Substitutions in a minibinder against cytidine deaminase

The surface of cytidine deaminase covered by this 63-residue minibinder is a patch of loops and neighboring helices, with a mix of charged, polar and nonpolar side chains. No affinity experiment backs what follows: structures and outcomes alike are predictions.

Target sequence: MRITRDEMLMMMAHVSAGRGTCLRLRVGAVIAIESRVVSQGYNGSPAGEPHCTPESCNPSSPCTRTIHAEVNAINWAKAYGIIDLSKATLYVTDSPCMACSQEIYAAGIRNVVYDREYRIRTGIEWLLEKGVQVSQCSISLATVASCVTLRTTPACRE

Starting binder: SRDVERMRRFGERNSRSETRRMFKIFLRELRREYGGRFDEEDSNYLIRIFDEKGFEAALRLVQ

Predicted complex (target, then binder):
């Protein structure tokens, strides 16, 4: 079965998440215009700062070390000269928090697609209240497997 | 989830002010679980919904 454009772009967001450096939760994002990726991001330490380690990560307090995937994707789009994001769609692996939702809106993005629903729905509800289109595109392991051919054992050589 | 149901039952048995205080503690613990994905802006928004629309409205935004 041919995957949809939303599924393709969401899978690319999950690929970006694989580069995430946060020890708690790895998040990936892509920004697309007319279903073409113009930027991608993952959560991690600011450029030039050390990555998180078990020693630097204090799980009993809020994290202030990392930049969120959505913000990284927006910043890179602007750095590469993409100045109009009003027709862009943001694909993010996990639904955005309130702070990221405010950044998404401020950047001019009016379409957001997420896969996993983060336990707190504040960002989603705030974006909906602002008139942003927000939808879910869930990616299953079966969908991923249907899209790639990985060699595990030579099957055709005898 | 179990923690959301415990919080709901607390709200059913306690005053609005006691429930608000416990809800703040609940949100702080949840924030520790999710690190940077959930921040003080999320907590502030939930408390505002609590004050404006009531405990159930705020709790519904937590799964």
């Amino acid at each position: 079965m041919r995957i949809t454009r939303d599924e393709m772009l969401m899978m690319m967001a999950h690929v970006s998440a694989g580069r995430g450096t946060c020890l708690r939760l790895r998040v990936g994002a892509v920004i697309a215009i007319e279903s073409r990726v113009v930027s991608q991001g993952y959560n991690g330490s600011p450029a030039g700062e050390p990555h998180c380690t078990p020693e630097s990560c204090n799980p009993s307090s809020p994290c202030t070390r990392t930049i969120h995937a959505e913000v990284n994707a927006i910043n890179w789009a602007k750095a590469y000269g993409i100045i109009d994001l009003s027709k862009a769609t943001l694909y993010v692996t996990d639904s955005p928090c309130m702070a990221c939702s405010q950044e998404i809106y401020a950047a001019g993005i009016r379409n957001v697609v997420y896969d996993r629903e983060y336990r707190i729905r504040t960002g989603i509800e705030w974006l909906l209240e602002k008139g942003v289109q927000v939808s879910q595109c869930s990616i299953s392991l079966a969908t991923v497997a249907s899209c790639v051919t990985l060699r595990t054992t030579p099957a055709c050589r005898e | 989830s179990r923690d959301v149901e415990r919080m709901r039952r607390f709200g059913e048995r306690n005053s609005r002010s006691e429930t608000r205080r416990m809800f703040k503690i609940f949100l702080r613990e949840l924030r520790r679980e999710y690190g940077g994905r959930f921040d003080e802006e999320d907590s502030n928004y939930l408390i505002r919904i609590f004050d404006e629309k009531g405990f159930e409205a705020a709790l519904r935004l937590v799964q």

Each variant is made from the incumbent, the best design so far, and compared with it. Residues belong to the binder unless marked as the target's.

Problem. Y34, in helix 2, rests against target Y118 and R119. What does Y34G do?

Solution. It is predicted to be neutral, and the incumbent stays. Glycine only grazes target L25, but new contacts elsewhere, including a hydrogen bond from the G35 backbone to target T66, may offset the missing ring.

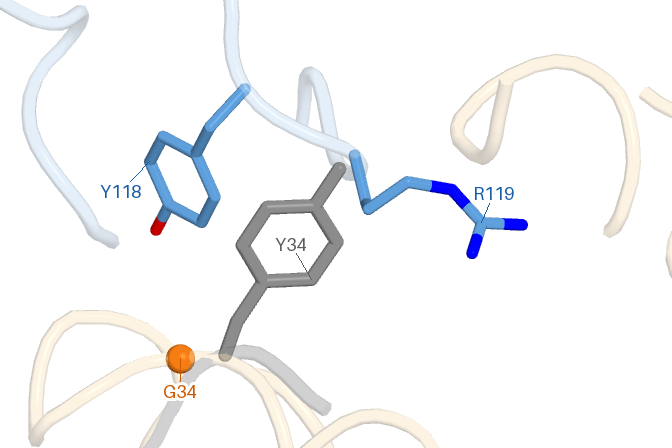
Y34G beside target Y118 and R119, with the old side chain gray, the new residue orange and target residues blue. These views use one predicted model apiece and draw its polar contacts as dashes; the text follows the consensus of the predictions, so the two can differ.

Problem. E41, in helix 3, lies against target M98. How does E41L compare?

Solution. It ranks higher and becomes the incumbent. Leucine contacts both M98 and A99 of the target, a nonpolar helical patch that probably suits a hydrocarbon better than a carboxylate.

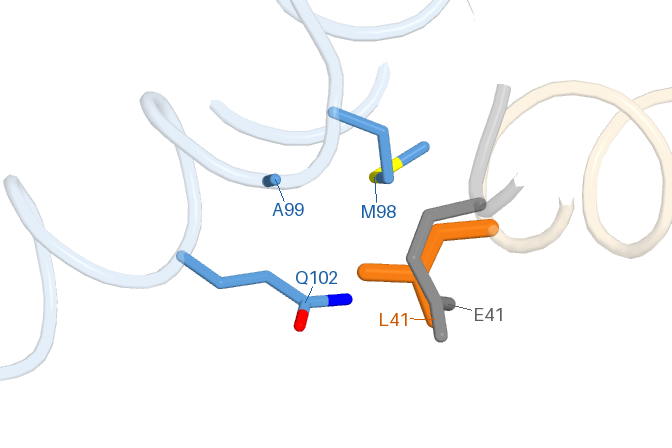
E41L beside target M98, A99 and Q102.

Problem. Loop residue D39 just brushes target A99. Does D39E matter?

Solution. It is predicted to be deleterious and is dropped. The longer acid makes only glancing contact with target H68, C97 and A99, which does not explain the decline.

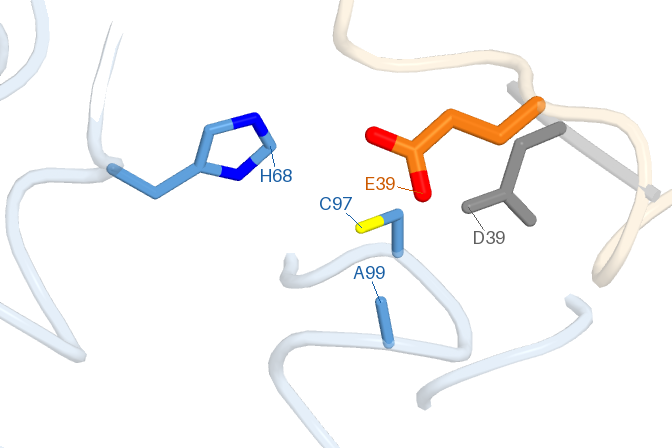
D39E with target H68, C97 and A99.

Problem. L41 covers target M98 and A99. What follows from L41W?

Solution. The calculation strongly disfavors it and finds no reliable placement for the binder. The indole may be too bulky for this site, and leucine stays.

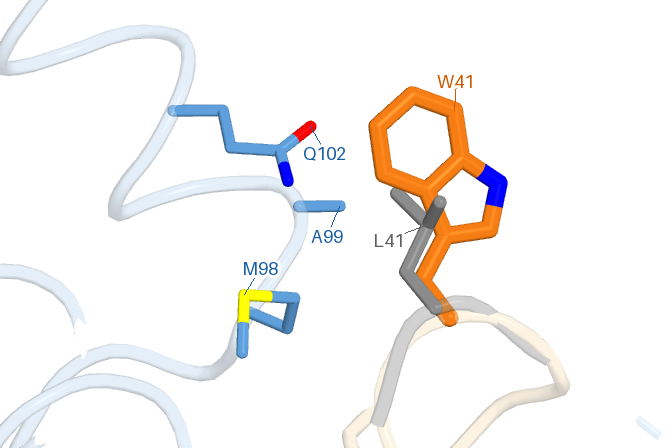
L41W near target M98, A99 and Q102.

Problem. In helix 2, R31 skims target P62 and E33 skims target P59 and R119, while L46 in helix 3 contacts target T122. How does R31E+E33M+L46H fare?

Solution. It ranks far lower and is discarded. No dependable complex emerges, and the loss cannot be assigned to any one substitution.

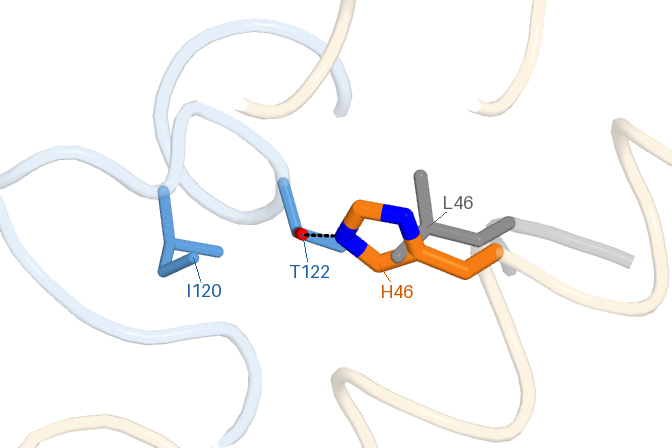
L46H with target I120 and T122.

Problem. D3, in helix 1, forms a salt bridge with target R119. What is the effect of D3Y?

Solution. The ranking hardly moves, so D3 stays. Tyrosine finds no lasting contact and D42 loses its hold on target M98, but a new salt bridge from R48 to target E129 may compensate.

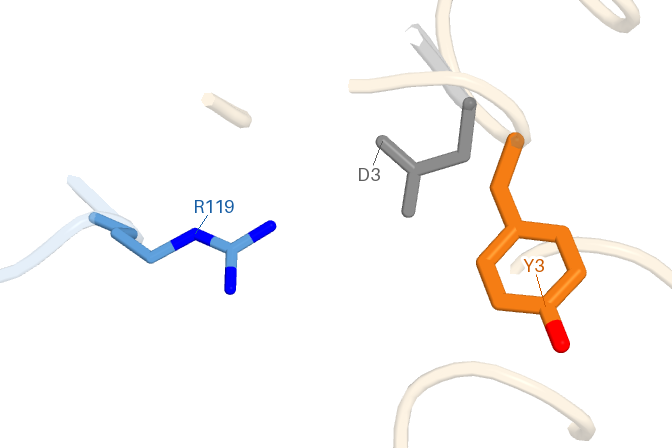
D3Y with target R119.

Problem. R32 in helix 2 grazes target P59, S60 and S61; in the loop, F38 leans on target I120 and D39 brushes target A99. What does R32Y+F38V+D39K do?

Solution. It is predicted to be strongly deleterious and is not kept. The binder has no trustworthy bound position. Shrinking F38 may cost nonpolar contact, but the charge changes could matter as much.

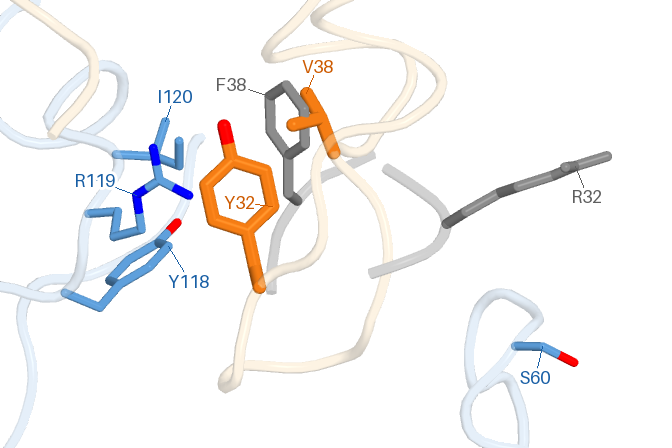
R32Y+F38V laid onto the earlier design's pose, with target S60, Y118, R119 and I120.

Problem. L41 touches target M98 and A99. Where does its isomer rank, in L41I?

Solution. It ranks lower, so leucine remains. Isoleucine keeps target M98 but misses target A99, perhaps because it branches closer to the backbone.

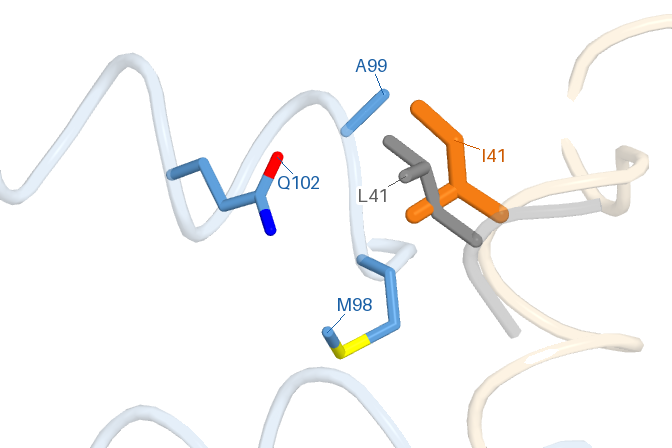
L41I beside target M98, A99 and Q102.

Problem. The backbone of loop residue G36 hydrogen-bonds to target H68. What happens with G36F?

Solution. The prediction is neutral, leaving the incumbent in place. The ring meets target R24, L25 and Y118 while the backbone bond disappears, plausibly an even trade.

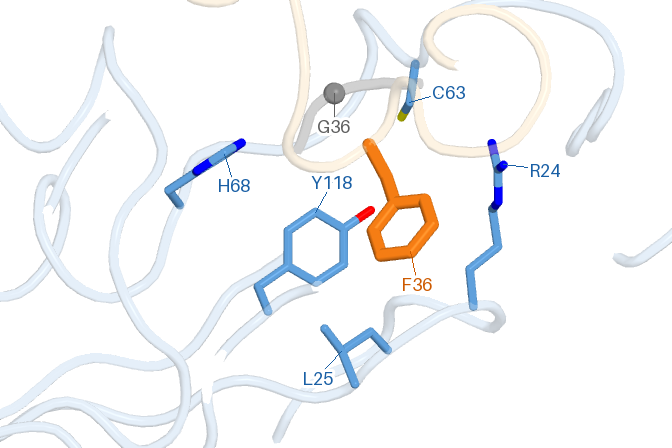
G36F among target R24, L25, H68 and Y118.

Problem. With L41 lying across target M98 and A99, how does L41F fare?

Solution. It is disfavored by the calculation and dropped. Phenylalanine contacts only target M98, and G36 loses its bond to target H68. Shape seems to count here as well as nonpolar character.

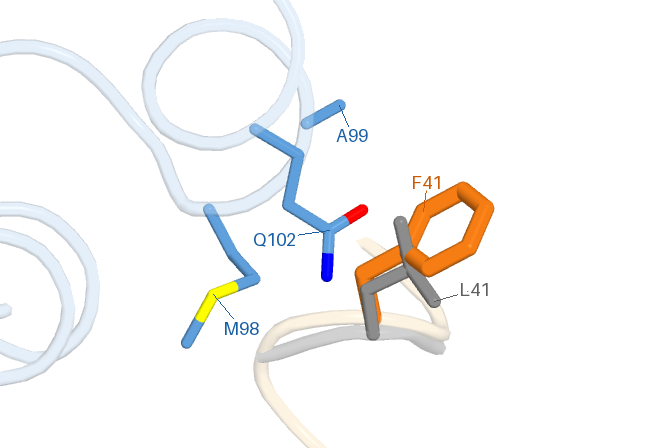
L41F with target M98, A99 and Q102.

Problem. G36 engages target H68 through its backbone alone. What does G36E do?

Solution. It is predicted to be beneficial and becomes the incumbent. Glutamate keeps the backbone bond and adds a salt bridge to target R24 and a hydrogen bond to target Y118. Gaining polar partners without phenylalanine's trade probably helps, even though L41 slips off target M98.

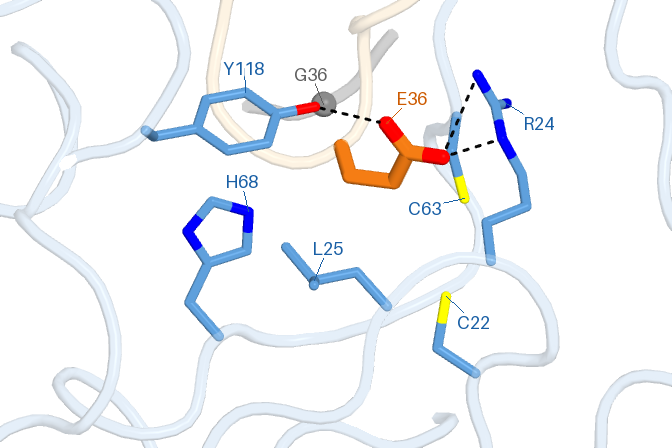
G36E among target R24, H68 and Y118.

Problem. R6, in helix 1, has no persistent contact with the target. Does the charge reversal R6E register?

Solution. It ranks about the same and is not adopted. Glutamate finds no partner either, as expected away from the interface.

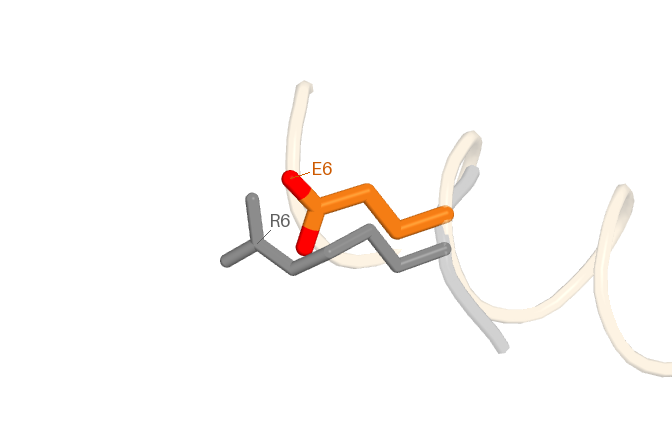
R6E, with no target residue close enough to draw.

Problem. E36 pairs with target R24 and hydrogen-bonds to target H68 and Y118. How does E36M compare?

Solution. It ranks lower, and glutamate stays. Methionine retains the backbone bond and lies against target C22, R24 and C63, but this apparently cannot replace the carboxylate's polar interactions.

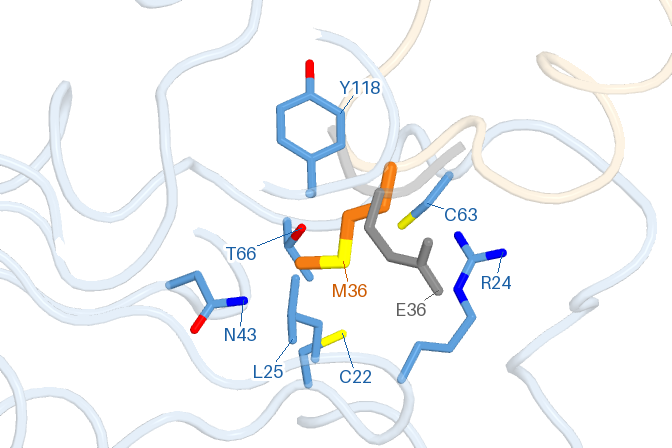
E36M among target C22, R24, C63 and Y118.

Problem. L46 sits against target T122. What comes of L46A?

Solution. The calculation favors it, making it the incumbent. Alanine has no stable target contact, but Y34 now reaches target I120 and the R37 backbone bonds to target Y118, while Y34 and E36 give up some hydrogen bonds. The smaller side chain may let the interface resettle.

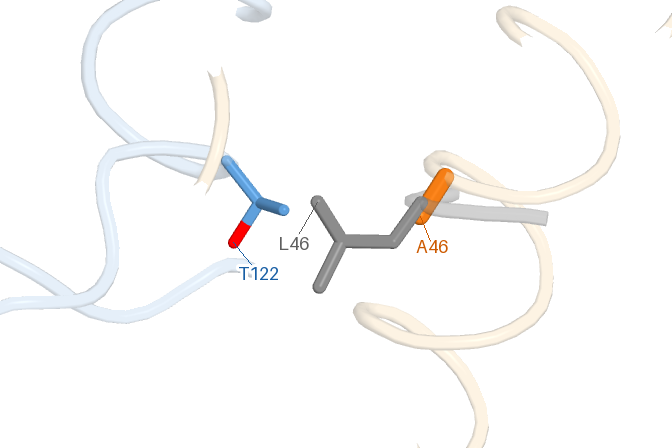
L46A beside target T122.

Problem. In the incumbent, R31 in helix 2 and S43 in helix 3 lack lasting target contacts, and D39 grazes target A99. Where does R31M+D39S+S43A rank?

Solution. It ranks higher, and all three substitutions are carried forward. None of the new residues steadily touches the target, R37 leaves target L25, and E52 approaches the like-charged target E129. These contacts do not explain the gain, and no single substitution can be credited.

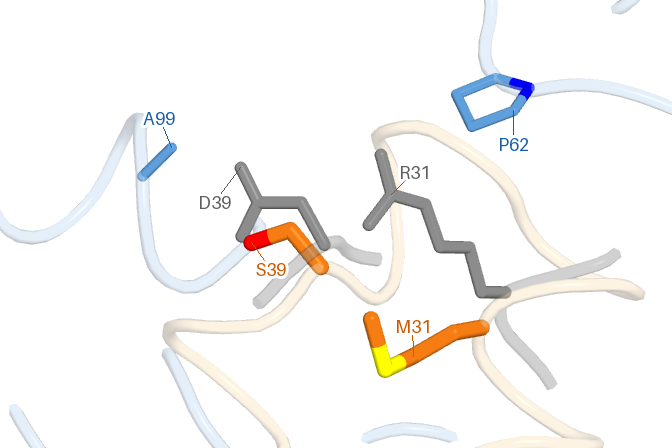
R31M+D39S with target P62 and A99.

Problem. V4 in helix 1 skims target R119, E36 now contacts target C63 and hydrogen-bonds to target H68, and F38 rests on target I120. What does V4D+E36W+F38A do?

Solution. It ranks far lower and is rejected. D4 forms a salt bridge with target R119, but S1 and D3 lose their bonds to that arginine. W36 meets target R24 and L25, while A38 scarcely reaches target I120. Lost polar bonds and thinner packing may both contribute, though their effects cannot be separated.

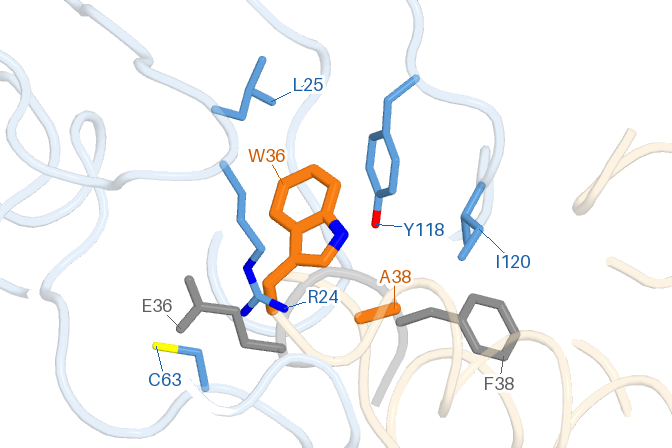
E36W+F38A, with the old binder laid onto the new pose, near target R24, L25, C63, Y118 and I120.

Problem. D3 still pairs with target R119. How does D3H fare?

Solution. It is predicted to be deleterious, so aspartate stays. Histidine makes no sustained contact, Q63 loses its backbone bond and packing with target R119, and E36 loses packing against target H68. Since D3Y also removes the salt bridge yet is neutral in an earlier incumbent, these wider losses may be the difference.

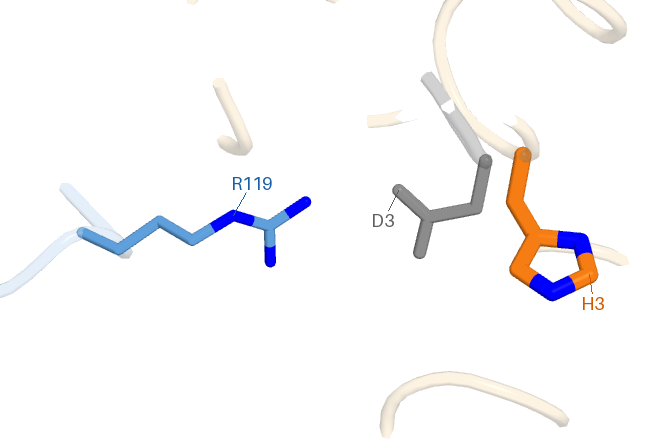
D3H with target R119.

Problem. S1, at the N-terminus, hydrogen-bonds to target R119. What is the effect of S1D?

Solution. The calculation disfavors it, and serine remains. D1 gains a salt bridge to target R119, but D3 and Q63 both lose their grip on that residue. The new acid seems to displace existing partners instead of joining them.

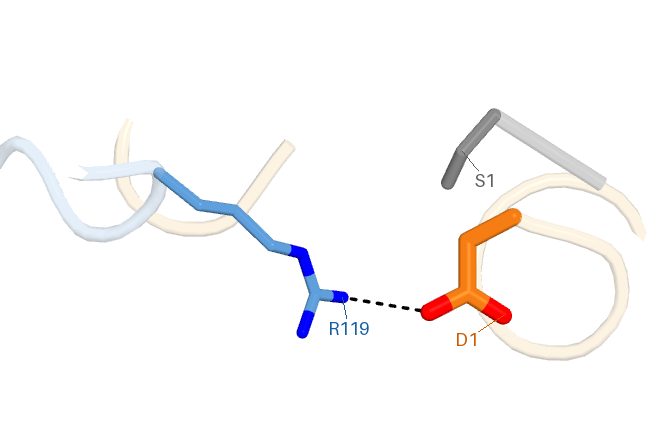
S1D with target R119.

The best design overall carries R31M+G36E+D39S+E41L+S43A+L46A. It ranks far higher than the start, and its interface is predicted with confidence.

Final binder: SRDVERMRRFGERNSRSETRRMFKIFLRELMREYGERFSELDANYAIRIFDEKGFEAALRLVQ

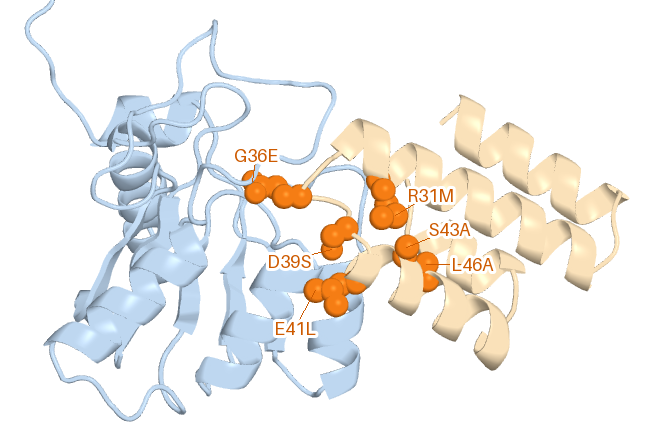
The final complex, with the target pale blue, the binder pale orange and side chains that differ from the start as orange spheres.

The predictions favor a binder that wraps the target loop from Y118 to R121. Nonpolar L30, F38 and V62 surround target I120, Y34 and R37 lie against target Y118, and L61 and Q63 pair backbone to backbone with the loop. Target R119 is best served by serine at position 1 and aspartate at 3. In helix 3, D42 and Y45 engage target M98 and T122, and R48 pairs with target E129, though these binder positions are untested by substitution.

Among the residues tried, the calculation prefers leucine at 41, spanning target M98 and A99, and a small alanine at 46. At 36 it prefers glutamate, which hydrogen-bonds to target H68 in the final model, although its earlier salt bridge to target R24 does not persist. M31, S39 and A43 are favored as a set. The predictions argue against aromatic residues or isoleucine at 41, methionine at 36, glutamate at 39, histidine at 3 and a competing acid at 1. Shrinking F38 also calls for caution, since both combined variants that do so rank far lower.